# Designing a minibinder for a Halobacterium FMN-binding domain protein

Acidic side chains, greasy patches and polar backbone lie side by side at this site on an FMN-binding domain protein from Halobacterium. A binder must cover the greasy parts while compensating any polar groups it strips of water.

Target sequence: MSSDAPDDQPPADAGVRMTTTQVVAYLRRAGDGVLSLAGAPPLSVPMSFGVTDGPRLVFQCLFGPDSEKATRLSETDSASLVCYDRASPDDWASVVVTGEMAAVEHDAERQAAFAEHADTVSMNVFEEAAAELSVQWYELTPDSMSGRAGGHWTPPTTDDNG

Starting binder, 94 residues: MKEKYEIKRIEDDEDKLRVEIESESGLEIEAIFDRKEETLTVIGKRNGKEYEVRFRLDRSLYESIVEMIENGLPEALANLAFNLLSYQIADQLY

This is the structural model for those sequences.
């Protein structure tokens, strides 16, 4: 008789809070999101990321000569990251991470975390003339993480490490 | 979802380490680590088009690559090259 609930509107809190374990698992499955860097106005940039133990989010940042992203990262460490998906009105999830970005050294563990969890797409950016880019690795250290999901959302399982 | 790849060839000649990989979607990648110039050049080929990117290496990244190679992990260079070439929509905004 669950379908005979009396109201036709979604409740004011139309989602379920994720546990911290579910948030981390979601981030590892997602591997990309929108990184927002503080400023006036804020700068929002789609980014792939990996997830280390801790958790911390690692980013392989590529910079060209006049990178707006590089400039903003030099001016502030305050950032947030949003990941979300929506298959239907009741099957959705979103995670918000806030924290601080810091440049970090490249090492094998960070590279492995990025390679395992970052969602990658085919790169068309290099189809033109040869380019010279620089690479700087960054970590977002979370101050907070929160997640919500619709009632039909299926959390990641332990067998899904991607 | 993480796309898989296969290492096709590794050649190391005192000055350069070359790694060739092919992704399961048919992206062909050659990574060339030049010890003298301290550069990583990544060359990708897809659908008959070829593109090349040269990455300048700061000291930390150069030393990390050298360490991976000296520890017998040249496949880590393949992984780095694949990630550098295959992604990041955001880096198209630089």
């Amino acid at each position: 008789m669950s379908s005979d609930a009396p109201d036709d509107q979604p409740p004011a809190d139309a989602g379920v809070r994720m546990t911290t374990t579910q948030v981390v698992a979601y981030l590892r499955r997602a591997g990309d999101g929108v990184l927002s860097l503080a400023g006036a106005p804020p700068l929002s940039v789609p980014m792939s990321f990996g997830v280390t133990d801790g958790p911390r989010l690692v980013f392989q940042c590529l910079f060209g000569p006049d990178s707006e992203k590089a400039t903003r990262l030099s001016e502030t460490d305050s950032a947030s990251l949003v990941c979300y998906d929506r298959a239907s009105p009741d099957d959705w999830a979103s995670v918000v991470v806030t924290g601080e970005m810091a440049a970090v050294e490249h090492d094998a563990e960070r590279q492995a975390a990025f390679a395992e969890h970052a969602d990658t797409v085919s790169m068309n950016v290099f189809e033109e003339a040869a380019a010279e880019l620089s690479v700087q690795w960054y970590e977002l250290t979370p101050d907070s993480m929160s997640g919500r999901a619709g009632g039909h959302w299926t959390p990641p399982t332990t067998d899904d490490n991607g | 979802m993480k796309e898989k790849y296969e290492i096709k060839r590794i050649e190391d000649d005192e000055d350069k380490l070359r790694v060739e990989i092919e992704s399961e979607s048919g992206l062909e990648i050659e990574a060339i680590f030049d010890r003298k110039e301290e550069t990583l050049t990544v060359i990708g080929k897809r659908n008959g088009k070829e593109y090349e990117v040269r990455f300048r290496l700061d000291r930390s990244l150069y030393e990390s690559i050298v360490e991976m190679i000296e520890n017998g992990l040249p496949e880590a260079l393949a992984n780095l090259a694949f990630n550098l070439l295959s992604y990041q929509i955001a880096d198209q905004l630089y």

All structures here are computer models, and every binding outcome is predicted from them, not measured. Each candidate mutates the binder and is compared with the parent sequence, the best design so far.

## 1. L80I+A90K

Q: In the binder's second helix, Leu80 rests against target Gln111 and Ala90 against target Pro46. In which direction does L80I+A90K push predicted binding?

A: Upward, and this becomes the parent sequence. The binder repositions, with Ile80 only grazing Gln111. Lys90 forms a salt bridge with target Asp32, hydrogen-bonds to Ser48 and touches Val121. Reaching an acid that alanine cannot probably helps, though neither mutation is tested alone.

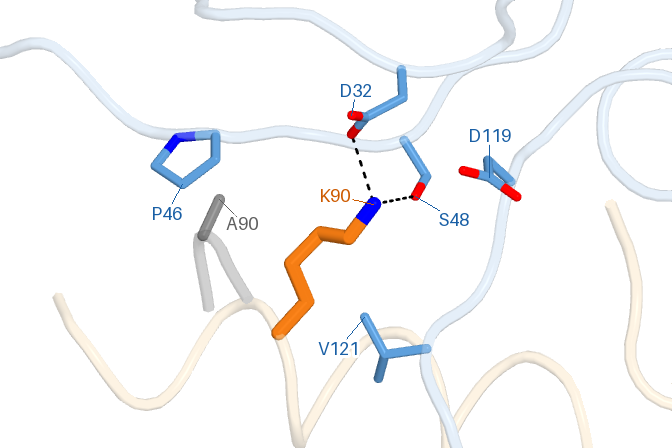
A90K near target Asp32, Pro46, Ser48 and Val121, with the old binder laid onto the new pose (old side chain gray, new orange, target blue). Here and below, any dashes link polar atoms that lie close in one sampled model; a bond that most other predictions lack is treated as absent in the text.

## 2. Y87Q

Q: Tyr87, in the same helix, contacts target Met47, Ser48, Gln60, Cys61 and Leu62, and hydrogen-bonds to Gln60's backbone. What does Y87Q do to predicted affinity?

A: Raises it greatly, so the mutation is kept. Gln87 hydrogen-bonds to the backbone of target Pro46 and Ser48 while still touching Met47 and Leu62. A slim, flexible amide seems to satisfy this backbone better than a ring.

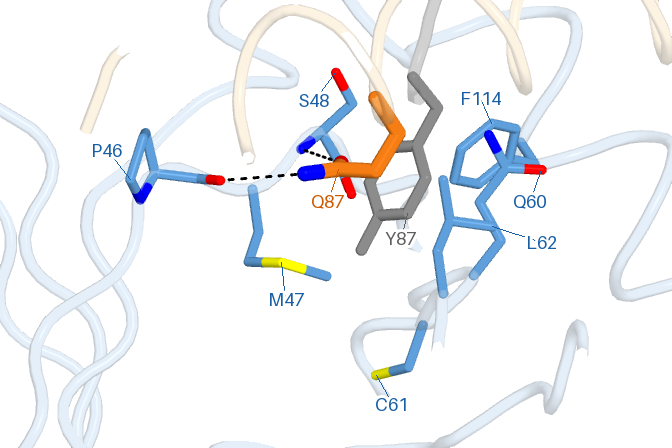
Y87Q beside target Pro46, Met47, Ser48, Gln60 and Leu62.

## 3. Y51L+E52R+D58N

Q: On the binder's fifth strand, Tyr51 touches target Phe126 and Glu52 skims Ala129 and Ala130. Loop residue Asp58 brushes target Val135 and Gln136. Which way does modelled affinity move with Y51L+E52R+D58N?

A: Upward, and all three carry forward. Leu51 contacts target Phe126 and Ala129, Arg52 pairs backbone to backbone with Ala129 and Ala131, and Asn58 stays marginal. Binder Glu50 also joins the pairing. Longer strand pairing and less negative charge may both help, but credit cannot be divided.

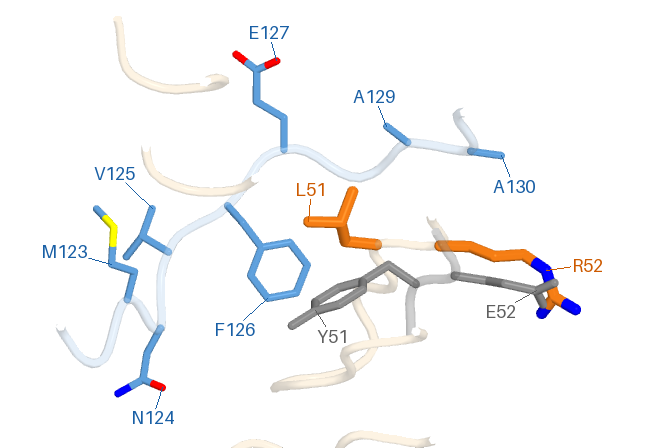
Y51L and E52R near target Phe126, Glu127, Ala129 and Ala130.

## 4. Q87F

Q: Gln87 hydrogen-bonds to the backbone of target Pro46 and Ser48. In which direction does Q87F push predicted binding?

A: Sharply downward, so the parent sequence stands. Phe87 lies against target Ser48, Phe114 and Ala118 through Thr120, and the binder's N-terminus loses its hydrogen bonds to Thr120. The ring cannot replace the amide's bonds and may crowd that loop.

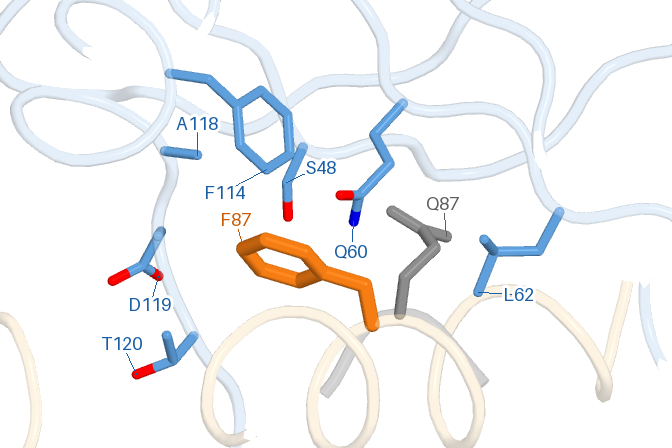
Q87F among target Ser48, Phe114, Ala118, Asp119 and Thr120.

## 5. Q87Y+Q92E

Q: Along the helix from backbone-bonding Gln87, Gln92 touches target Glu127 and hydrogen-bonds to its backbone. What does Q87Y+Q92E do to expected affinity?

A: Reduces it greatly, and the pair is dropped. Modelling finds no trustworthy arrangement, so new contacts are unknown. Tyrosine has already fared worse at 87, and Glu92 might also repel Glu127.

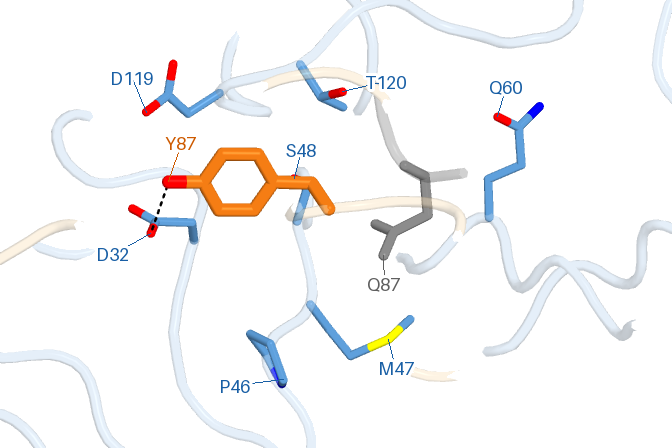
Q87Y near target Pro46, Met47, Ser48 and Gln60.

## 6. L27F

Q: Leu27, on the third strand, touches target Phe126. Which way does predicted affinity move with L27F?

A: It stays about level, and leucine remains. Phe27 adds contact with target Met123, while binder Met1 and Lys2 lose hydrogen bonds. Gains and losses may cancel.

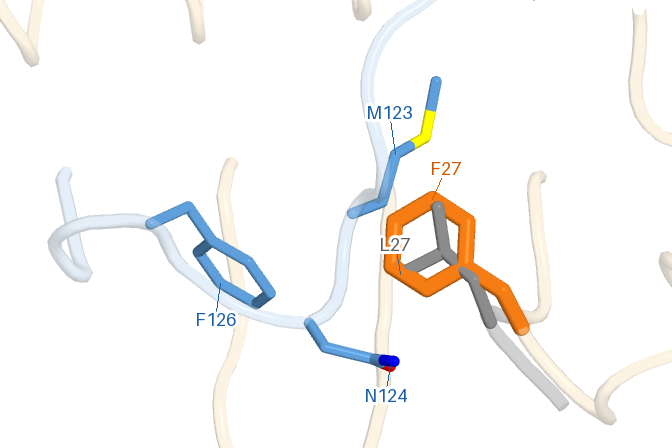
L27F beside target Met123, Asn124 and Phe126.

## 7. E3N+L27N+R46H

Q: Glu3's backbone hydrogen-bonds to target Thr120. Leu27 touches target Phe126, as does fourth-strand Arg46, which also meets Asn124. In which direction does E3N+L27N+R46H push modelled binding?

A: Neither, really, so the parent sequence stays. Asn3 hydrogen-bonds to target Thr120 and Ala118's backbone, Asn27 bonds to Met123's backbone, and His46 keeps arginine's partners. Binder Lys2 switches toward target Arg28 and Arg29. This edge appears to accept alternative contacts.

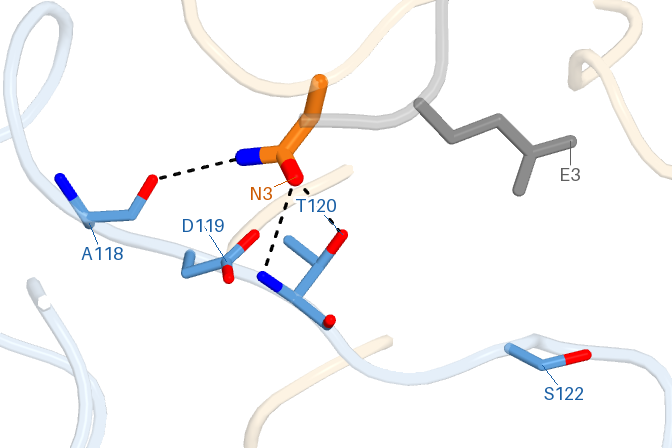
E3N near target Ala118, Asp119 and Thr120.

## 8. S64L

Q: Ser64, in the first helix, hydrogen-bonds to target His106. What does S64L do to predicted affinity?

A: Leaves it essentially alone, and serine is retained. Leu64 gives up the bond but touches target His106, Asp107 and Gln111, apparently an even trade.

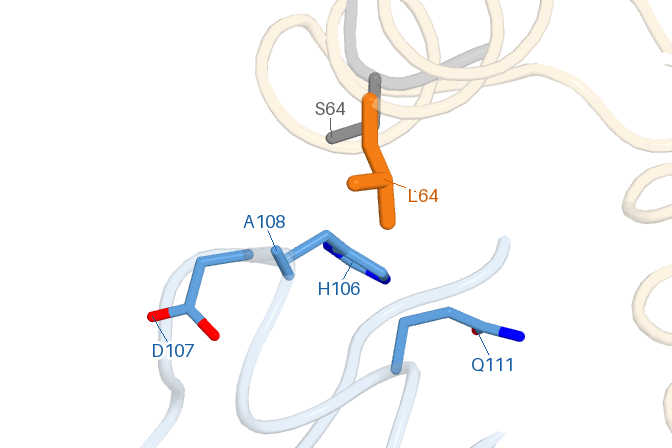
S64L beside target His106, Asp107 and Gln111.

## 9. N83D+I89D

Q: In the second helix, Asn83 rests on target Phe114, and Ile89 on Met123 and Phe126. Which way does expected affinity move with N83D+I89D?

A: Steeply downward, and both are discarded. No reliable complex emerges. Burying carboxylates against greasy side chains is probably costly, though either mutation could be responsible.

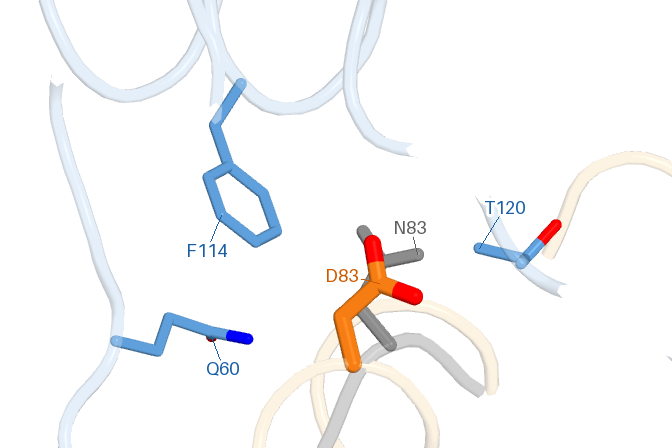
N83D near target Gln60, Phe114 and Thr120, with the variant laid onto the earlier design's pose.

## 10. L51Y+D91R

Q: Leu51 touches target Phe126 and Ala129, while Asp91, in the second helix, forms a salt bridge with target Lys69. In which direction does L51Y+D91R push predicted binding?

A: Far downward, so neither is kept. Tyr51 retains leucine's partners, but Arg91 puts positive charge near Lys69, and binder Glu50 and Gln87 each lose hydrogen bonding. Repulsion is the likelier culprit, although it is not isolated.

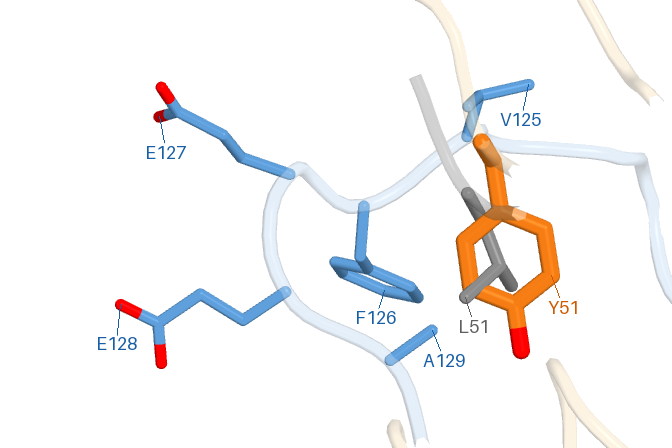
L51Y beside target Phe126, Glu127 and Ala129.

## 11. R52E+Q87Y+K90A

Q: Arg52 pairs with the target's strand, Gln87 bonds to backbone at target Pro46 and Ser48, and Lys90 bridges to target Asp32. What does R52E+Q87Y+K90A do to modelled affinity?

A: Reduces it greatly, and the parent sequence holds. The binder settles differently, and all three restored starting residues make only glancing contact. Losing those polar links together plausibly explains the drop.

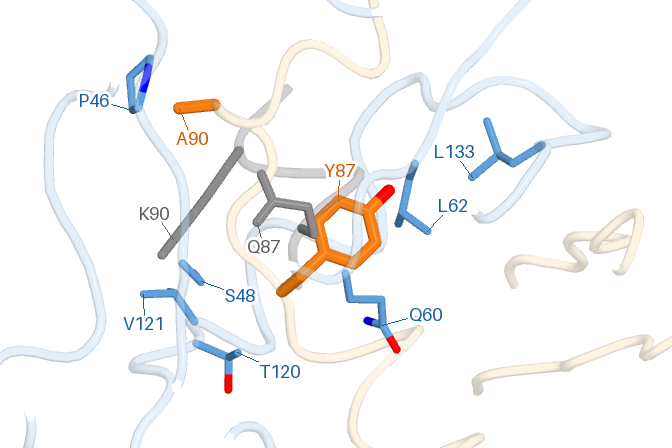
Q87Y and K90A near target Pro46, Ser48, Leu62, Thr120 and Val121.

## 12. I80K

Q: Ile80 only grazes target Gln111. Which way does predicted affinity move with I80K?

A: Sharply downward, so isoleucine stays. The modelled docking becomes unreliable. So faint a contact does not explain this; perhaps lysine is buried without a partner or disturbs the binder's own core.

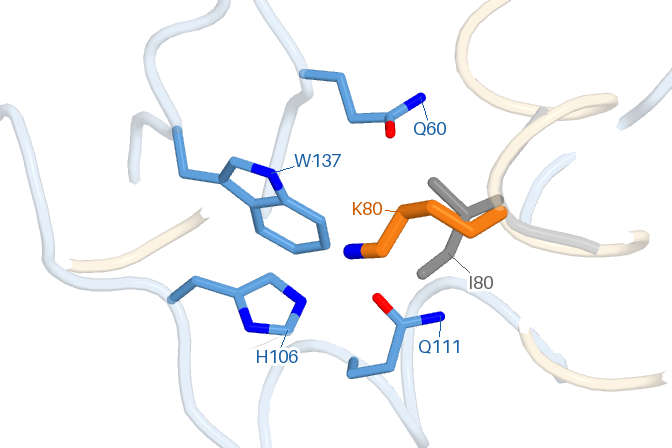
I80K near target Gln60, His106, Gln111 and Trp137, with the variant laid onto the earlier design's pose.

## 13. R56Y

Q: Fifth-strand Arg56 forms a salt bridge with target Glu132, touches Ser134 and pairs with the backbone of Leu133 and Val135. In which direction does R56Y push expected binding?

A: Nowhere much, and arginine remains. Tyr56 hydrogen-bonds to Glu132 and preserves the backbone pairing, suggesting that the charge is dispensable here.

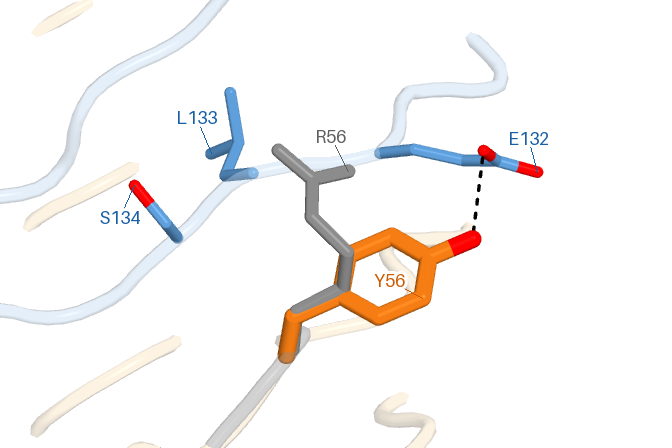
R56Y beside target Glu132, Leu133 and Ser134.

## 14. R46S

Q: Binder Arg46 lies against target Asn124 and Phe126. What does R46S do to predicted affinity?

A: Leaves it about the same, and it is not adopted. Ser46 keeps only the Phe126 contact, so reaching Asn124 seems to matter little.

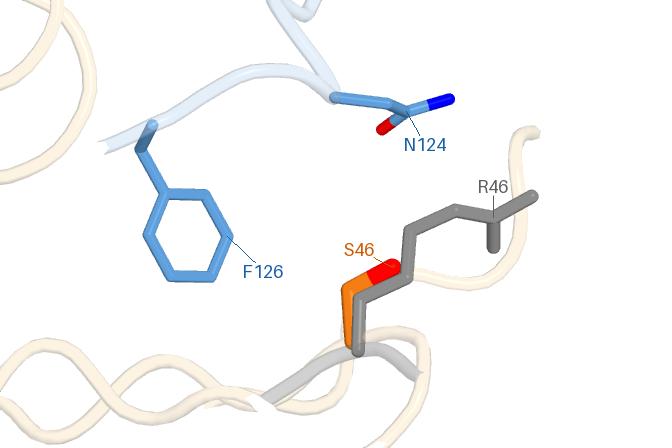
R46S near target Asn124 and Phe126.

## 15. K45L+E50V

Q: Fourth-strand Lys45 has no lasting target contact, and Glu50's backbone bonds to target Glu128 and Ala129. Which way does modelled affinity move with K45L+E50V?

A: It stays roughly put, as does the parent sequence. Leu45 remains uninvolved and Val50 keeps the same bonds, presumably because they need only backbone atoms.

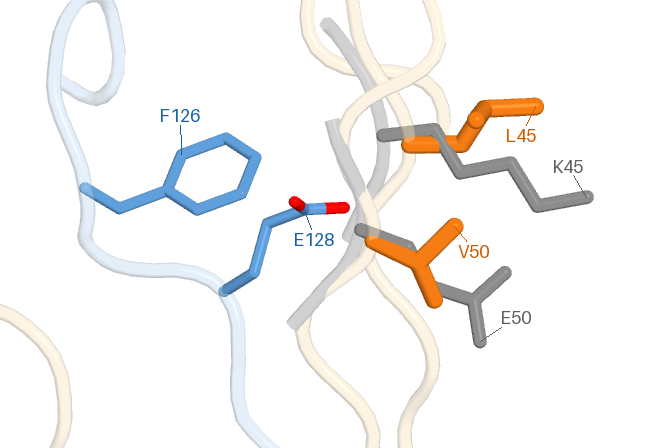
E50V and K45L, shown with target Phe126 and Glu128.

## What does this target want from a binder?

The best design is candidate 3, carrying Y51L+E52R+D58N+L80I+Y87Q+A90K. Its interface is modelled with confidence, and it is predicted to bind far better than the start.

Final sequence: MKEKYEIKRIEDDEDKLRVEIESESGLEIEAIFDRKEETLTVIGKRNGKELRVRFRLNRSLYESIVEMIENGLPEALANIAFNLLSQQIKDQLY

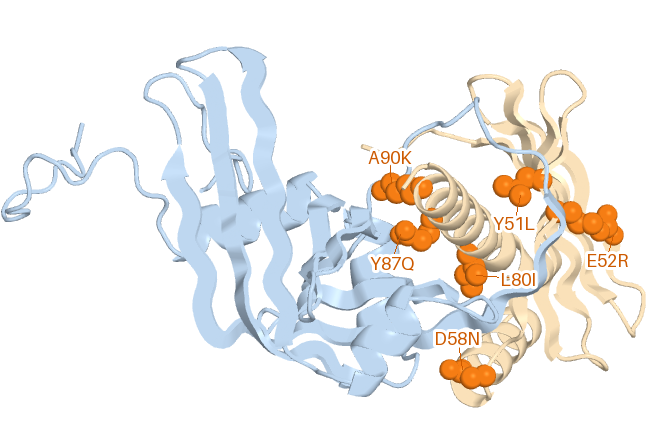
The whole final complex, with the target pale blue, the binder pale orange and side chains that differ from the start as orange spheres.

The predictions favor a binder strand, residues 50 to 56, paired with the target's backbone from Ala129 to Val135. Binder Leu51, Val53, Phe55, Leu84 and Ile89 supply hydrophobic cover for target Phe126, Leu133, Val135 and Met123, though none is tested alone.

On the second helix, the clearest preference is glutamine at 87, bonding to target backbone at Pro46 and Ser48. The models also favor lysine at 90 facing target Asp32 and aspartate at 91 facing target Lys69, on evidence from combined mutations. Binder positions 3, 27, 45, 46, 50, 56 and 64 tolerate the replacements tried, without predicted gain.

The predictions argue against aromatic rings at 87 and lysine at 80. Less certainly, they discourage acids at 83, 89 or 92 and a positive charge at 91.